User: A proline stands out on the surface of YdaS, the Pseudomonas antitoxin of the YdaST toxin-antitoxin system. It is rigid and nonpolar, a natural partner for aromatic rings. The binder is a nanobody.
Target, possibly one domain of the protein: MTFDEALKHFGSGKAIGDALGVSTSRVSQCRSSGGFSYPMQCVLEKESGGRLVASRQDVPSAESVKGAVG
Starting nanobody: QVQLQESGGGLVQAGGSLRLSCAASGRTSSIALMGWFRQAPGKEREFVAAVQLDSGRTYNADSVKGRFTISRDNAKNTVSLQMNSLKPEDTAVYYCAALERDFSDDEDYDYWGQGTQVTVSS

In silico complex, binder last:
């Protein structure tokens, strides 16, 4: 799932944070990084009862960005 | 920094059981969630189970529901995966993963262990 898909389903960054057990600051960091890690997506999939789907295509490309500058 | 170390893997017959453990060290108080993923040869890494460390809420993949139980020992910063009724399809490298509660100064998103092999023979 994308960040926007999760936001639409849960309604707020706080609700996403409650589903993951993380702070709203952590959720905002996920938004700024381009989405959720694959483990986070798997938890959000379960919290949504399968309405959201974990996808590796939606994992942020932080590794690609870090690979450009060490 | 969080470091994760898996243990408890091995060879077991179909229908058998194994118990995996993952010990966390470092900034363990910052961890919000711990879980297990697995990767079979030629396949993508897949979710197995997770537990929220504050609430104790657990999650299981549909493929392991009713057979695997994740649990946490807060005193030892350890998460365990009890695997029952094992099938050959459960053969994979099992990885522990952890998520932090808050953002940190580093840019790490996830912490991963080195993996432990589970082999289920028929």
């Amino acid at each position: 799932m994308t960040f926007d898909e999760a936001l639409k389903h849960f309604g707020s960054g706080k609700a996403i944070g409650d589903a993951l057990g993380v702070s709203t600051s952590r959720v905002s960091q996920c938004r700024s990084s381009g989405g959720f890690s694959y483990p986070m997506q798997c938890v959000l999939e379960k919290e949504s009862g399968g309405r959201l789907v974990a996808s590796r295509q939606d994992v942020p490309s932080a590794e690609s960005v870090k690979g450009a500058v060490g | 920094q969080v470091q994760l170390q898996e243990s408890g893997g091995g060879l077991v017959q179909a229908g058998g059981s194994l118990r995996l453990s993952c010990a966390a060290s470092g900034r363990t108080s910052s961890i919000a969630l711990m879980g297990w993923f697995r990767q079979a040869p030629g396949k993508e890494r897949e979710f197995v189970a997770a537990v929220q460390l504050d609430s104790g809420r657990t999650y299981n993949a549909d493929s392991v529901k009713g057979r695997f139980t994740i649990s946490r020992d807060n005193a030892k910063n350890t998460v365990s995966l009890q695997m029952n009724s094992l099938k050959p399809e459960d053969t994979a490298v099992y990885y522990c993963a952890a998520l932090e509660r808050d953002f940190s100064d580093d840019e790490d998103y996830d912490y991963w262990g080195q993996g432990t092999q589970v082999t289920v023979s028929s």
That proline is P39. What does the binder place around it?

Reply: F37 and W112 of the binder's framework pack on P39, as does D110 of CDR3. Nearby, the binder's L99 meets the target's M40, and L33 meets V43. Charge pairs line another side: the binder's E44 with the target's R56, R57 with E47, and D62 with K46. CDR3 also runs along the target loop holding S23. Numbering is sequential along each chain, not an antibody scheme. Structures and binding effects alike are computed, the effects being judged from modelled interfaces; nothing here is measured, and real binding is unknown.

User: Start in CDR2 with Q52F. The Q52 side chain hydrogen-bonds to the backbone of the target's A19. How would you describe the mutation's impact on binding?

Reply: Negative, most likely, so the working design stays as it is. F52 packs on L20 and G21, but the bond to A19 goes, and so does a similar one from the binder's Y59. The likely reason is that a ring cannot replace the polar side chain's hydrogen bond.

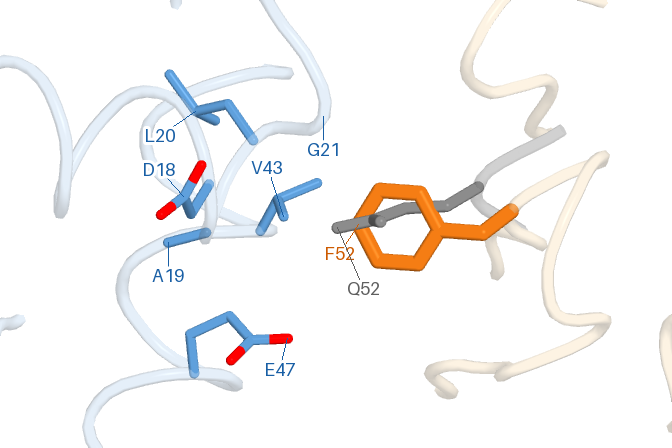
Q52F beside the target's A19, L20 and G21, with the old side chain gray, the new one orange and target residues blue. Throughout, dashed lines are the polar contacts of just the one model drawn; some don't hold up in repeat predictions, and the text doesn't count them.

User: Now CDR3. D102 hydrogen-bonds to the target's S23, with R26 close by. Any binding benefit from D102L?

Reply: None; it's a predicted liability, and the working design is unchanged. The model doesn't settle on a placement for L102, so its new contacts can't be read. Leucine has no polar group to offer a serine, which probably counts against it.

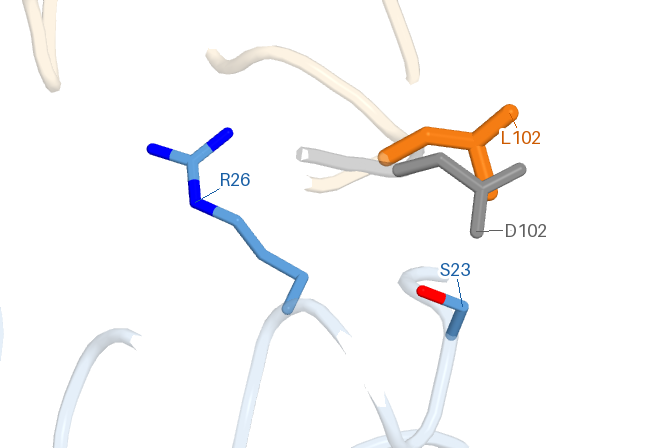
D102L near the target's S23 and R26.

User: Next door, R101 bonds to S23 through its backbone. Rate R101D as positive, negative or null for affinity.

Reply: Null, most likely, and it isn't carried forward. The side chain of D101 now hydrogen-bonds to S23 and the residue packs on V22 and S23, while D102 loses its bond to S23 and Y59 its bond to E47. These gains and losses may roughly cancel.

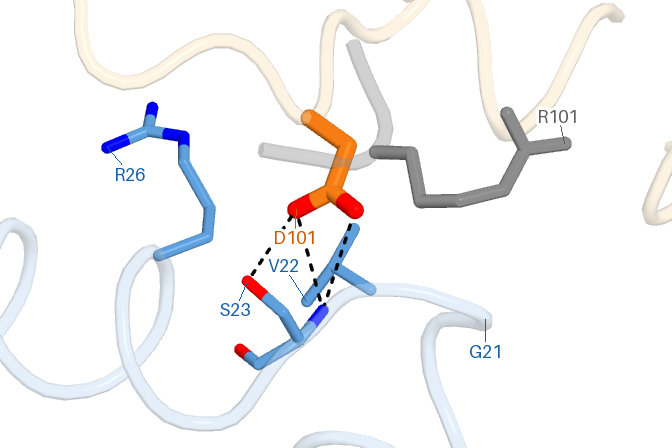
R101D near the target's G21, V22, S23 and R26.

User: Further along CDR3, Y109 only grazes the target's R26. How would you describe the impact of Y109R on binding?

Reply: Positive, most likely, so R109 joins the working design. Yet R109 also makes just a glancing contact with R26, so the contacts don't explain the gain. One inference is that a positive charge eases the crowding of acidic residues in this CDR3.

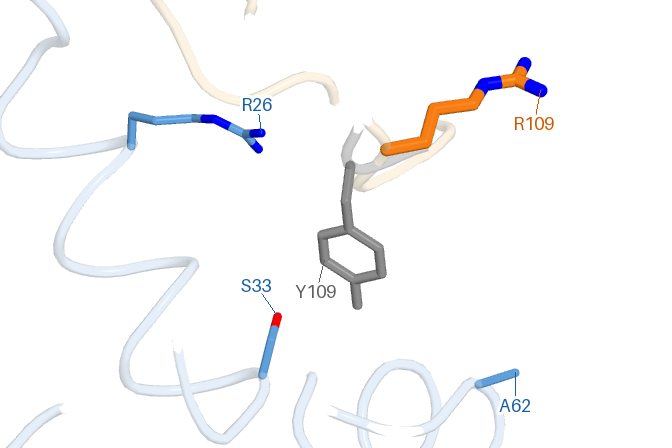
Y109R near the target's R26, S33 and A62.

User: Stay at that position. With R109 still only grazing R26, is there any binding benefit from R109I?

Reply: None; it's a predicted liability, and R109 stays. I109 has no steady contact with the target, though Q52 gains contacts with D18 and G21, and S104 with Q29. Those additions don't rescue it. Losing the positive charge among the acids is a plausible cause.

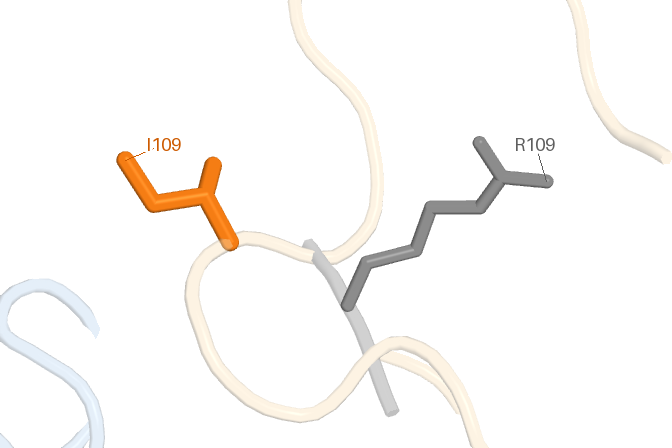
R109I, with the old binder laid onto the new model; no target residue is close enough to be drawn.

User: Back to D102 and its hydrogen bond to S23. Rate D102R as positive, negative or null for affinity.

Reply: Negative, most likely; the working design keeps D102. R102 has only slight contact with S23 and R26. Bringing a positive side chain up to the target's own arginine probably costs binding through like-charge repulsion.

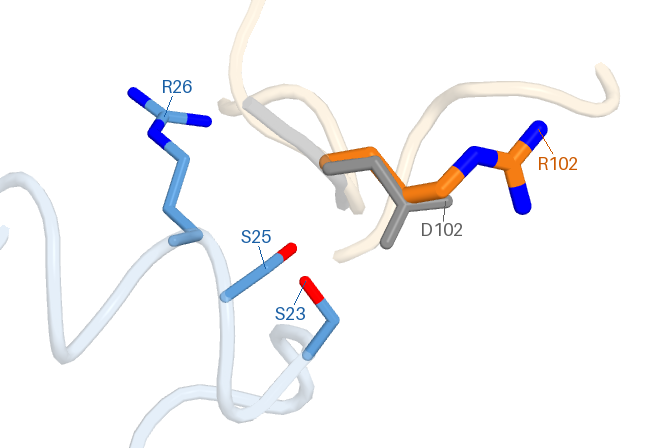
D102R near the target's S23, S25 and R26.

User: And R101 again, whose backbone bonds to S23. How would you describe the impact of R101L on binding?

Reply: Negative, most likely, so R101 remains. This one is puzzling: L101 keeps the backbone bonds and adds packing on V22, while Q52 and E100 gain contacts elsewhere. The contacts don't explain the loss. Since D101 comes out even, a polar side chain may simply suit this spot better than a greasy one.

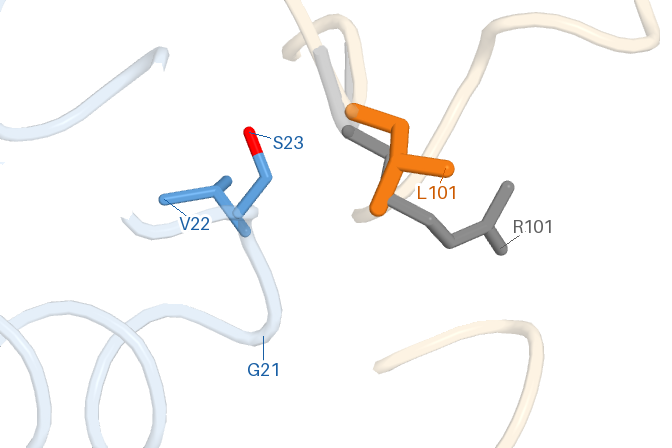
R101L near the target's G21, V22 and S23.

User: In CDR1, A32 lies lightly against the target's G21 and V22. Any binding benefit from A32L?

Reply: None; it's a severe liability in the predictions, far worse than the working design, which keeps A32. The model finds no dependable placement for L32. The likeliest reason is size: leucine is much bulkier than alanine, and there seems to be little room here.

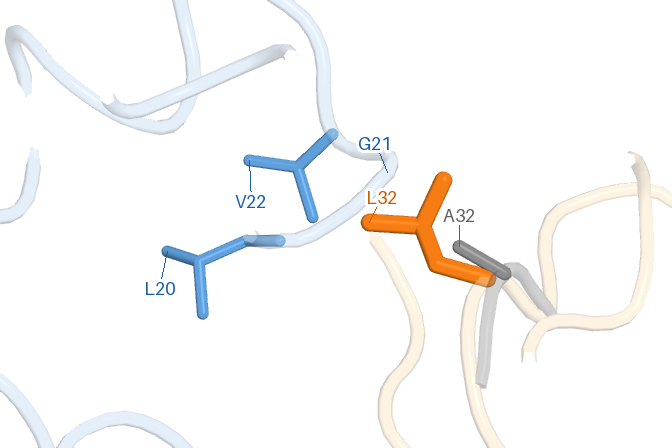
A32L laid onto the earlier design's model, near the target's L20, G21 and V22.

User: D108 in CDR3 hydrogen-bonds to the target's Q29 and packs on it. Rate D108E as positive, negative or null for affinity.

Reply: Null, most likely, and D108 stays. E108 keeps the charge on a longer side chain but has no steady contact with the target. That the prediction holds level suggests the contacts with Q29 were contributing little.

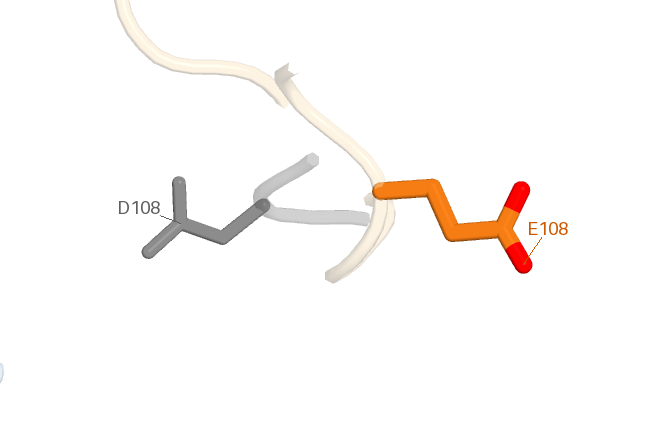
D108E, with the old binder laid onto the new model; no target residue is close enough to be drawn.

User: D110 hydrogen-bonds to the target's S37 and packs on P39. How would you describe the impact of D110N on binding?

Reply: Negative, most likely; D110 is kept. N110 still bonds to S37 but no longer packs on P39, even as L99 reaches V22 and E100 bonds to R26. The contacts give only a partial account. The negative charge is the other thing lost, and it may matter here.

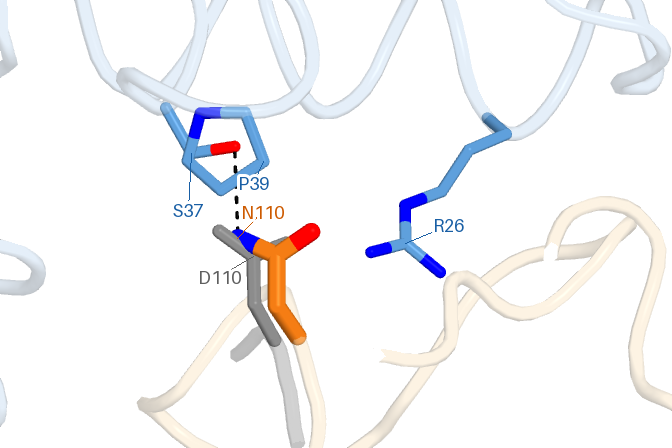
D110N near the target's R26, S37 and P39.

User: Return to D108, which bonds to and packs on Q29. Any binding benefit from D108N?

Reply: Yes, a predicted benefit, and N108 enters the working design beside R109. N108 still packs on Q29 and now hydrogen-bonds to R26 and S33, while E100's backbone bonds to R26. A neutral amide probably suits this polar patch better than an acid does.

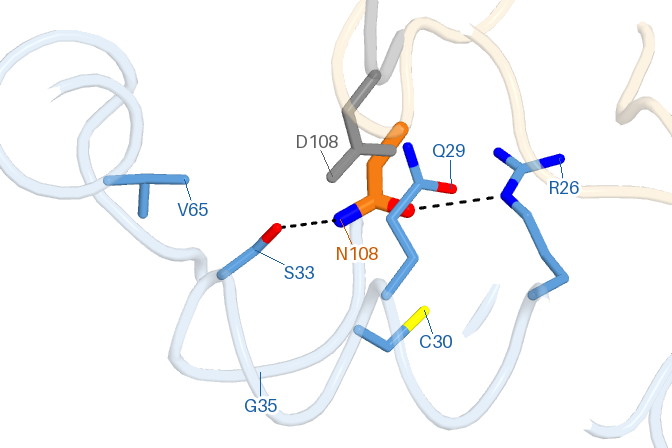
D108N near the target's R26, Q29, C30 and S33.

User: In CDR2, Y59 packs on V43, K46 and E47 and hydrogen-bonds to E47. Rate Y59D as positive, negative or null for affinity.

Reply: Null, most likely, so Y59 stays. D59 still packs on K46 and E47 but loses V43 and sets an acid beside the acidic E47. That looks like a poor trade, and the contacts don't explain why it comes out level. Attraction to K46 may offset some of the cost.

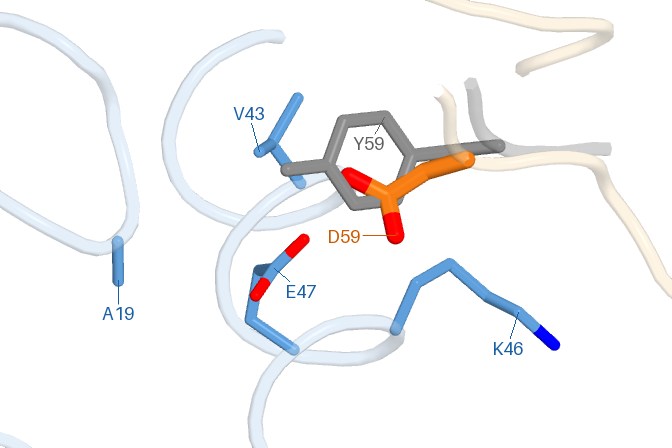
Y59D near the target's A19, V43, K46 and E47.

User: E107 in CDR3 forms a salt bridge with the target's K66. How would you describe the impact of E107D on binding?

Reply: Negligible, most likely, and E107 is retained. The shorter D107 loses the salt bridge and merely grazes Q29. With so little predicted change, that charge pair seems to add little.

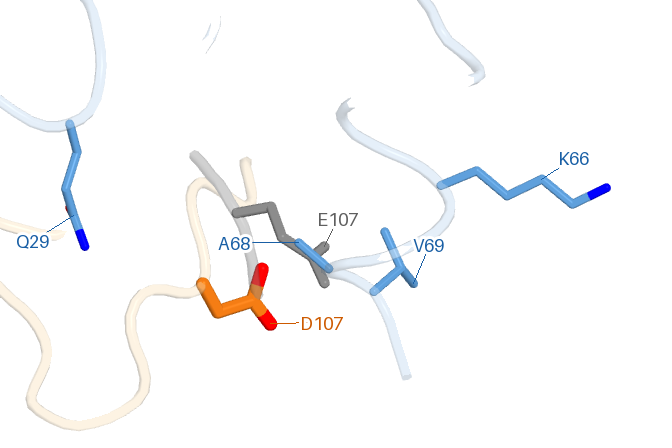
E107D near the target's Q29, K66, A68 and V69.

User: E100 bonds to R26 through its backbone. Any binding benefit from E100D?

Reply: No benefit, no harm, by prediction; E100 stays. D100 keeps the same backbone bond, though D110 no longer packs on P39. The mutation preserves the charge and shortens the side chain, which isn't what makes the bond, so a small effect is plausible.

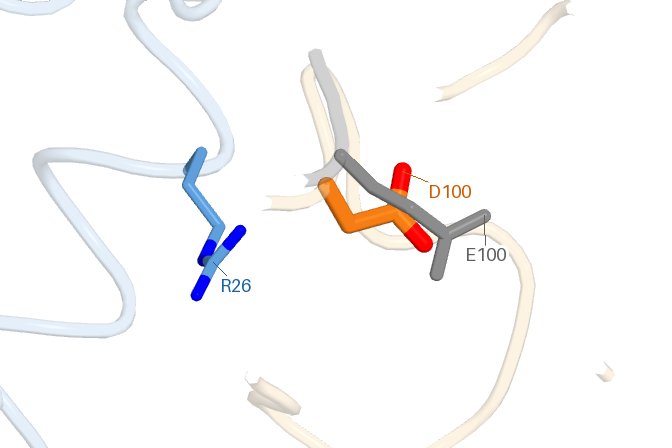
E100D near the target's R26.

User: D102 once more, bonded to S23. Rate D102E as positive, negative or null for affinity.

Reply: Null, most likely, and D102 remains. E102 also hydrogen-bonds to S23. Keeping an acid here appears to matter more than its exact length, in line with the predicted losses for leucine and arginine.

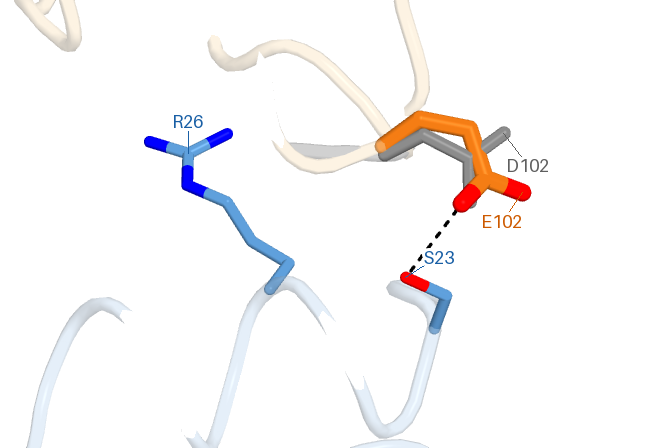
D102E near the target's S23 and R26.

User: In CDR1, L33 packs on the target's V43. How would you describe the impact of L33V on binding?

Reply: Negligible, most likely; L33 stays. The smaller V33 touches L20 and V43 only lightly, but L99 now packs on P39 and F103 on S25. Those contacts may make up for the thinner packing.

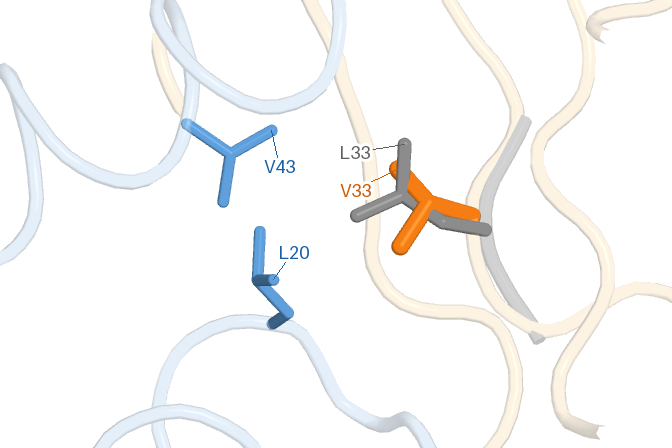
L33V near the target's L20 and V43.

User: And E107, with its salt bridge to K66: any binding benefit from E107Q?

Reply: No benefit, no harm, by prediction, so E107 stays. Q107 has no charge and no steady contact with the target. As with D107, losing the salt bridge costs little, perhaps because it is weak in this setting.

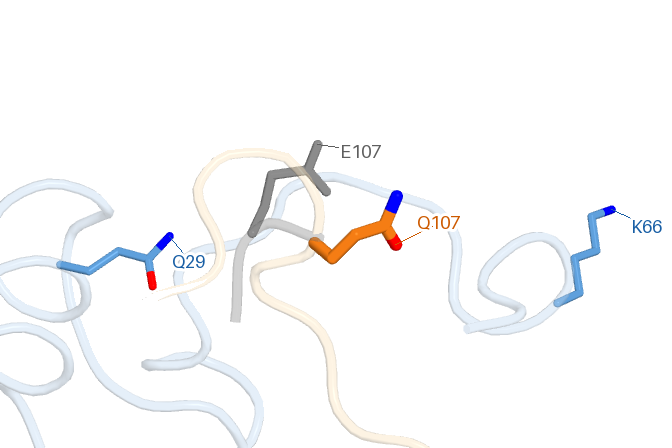
E107Q near the target's Q29 and K66.

User: L99 in CDR3 packs on the target's M40. Rate L99F as positive, negative or null for affinity.

Reply: Positive, most likely, and F99 is carried forward. It packs on V22, P39, M40 and V43, where leucine met only M40. A larger, aromatic side chain probably covers more of this nonpolar surface.

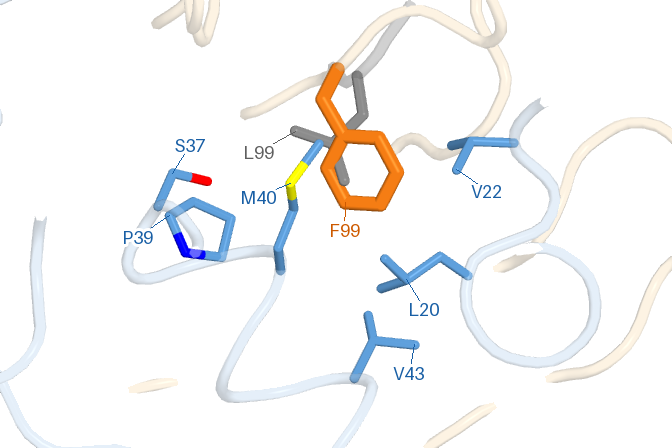
L99F near the target's V22, P39, M40 and V43.

User: Where does that leave the design?

Reply: The overall best combines Y109R, D108N and L99F. It is predicted to bind far better than the start, with a confidently modelled interface, though only an experiment can show whether it binds.
Final nanobody: QVQLQESGGGLVQAGGSLRLSCAASGRTSSIALMGWFRQAPGKEREFVAAVQLDSGRTYNADSVKGRFTISRDNAKNTVSLQMNSLKPEDTAVYYCAAFERDFSDDENRDYWGQGTQVTVSS

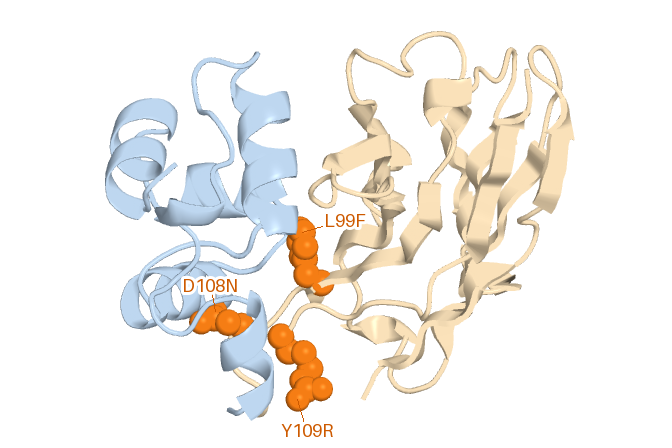
The whole final complex, target pale blue and binder pale orange, with the side chains that differ from the start as orange spheres.

User: So what does this target want from a binder?

Reply: The predictions favor a broad aromatic side chain at 99, spread over V22, P39, M40 and V43. Around it, F37, F47 and W112 supply more nonpolar packing, and E44, R57 and D62 pair with target charges; none of these six is varied, so their importance is inferred from contacts alone.

Facing S23, position 102 wants an acid, D or E, and not leucine or arginine. Position 101 accepts R or D but not leucine. At 108, asparagine is favored over either acid, and at 110 aspartate over asparagine. At 109, arginine beats both tyrosine and isoleucine, for reasons the contacts don't show.

In the other loops, 32 should stay small, since leucine there brings the largest predicted loss, and 52 should stay polar rather than become phenylalanine. Positions 33, 59, 100 and 107 tolerate the changes tried, so they offer freedom more than gain. The broader caution is that extra contacts alone don't promise better binding: R101L and R109I both gain some and are still predicted to be worse.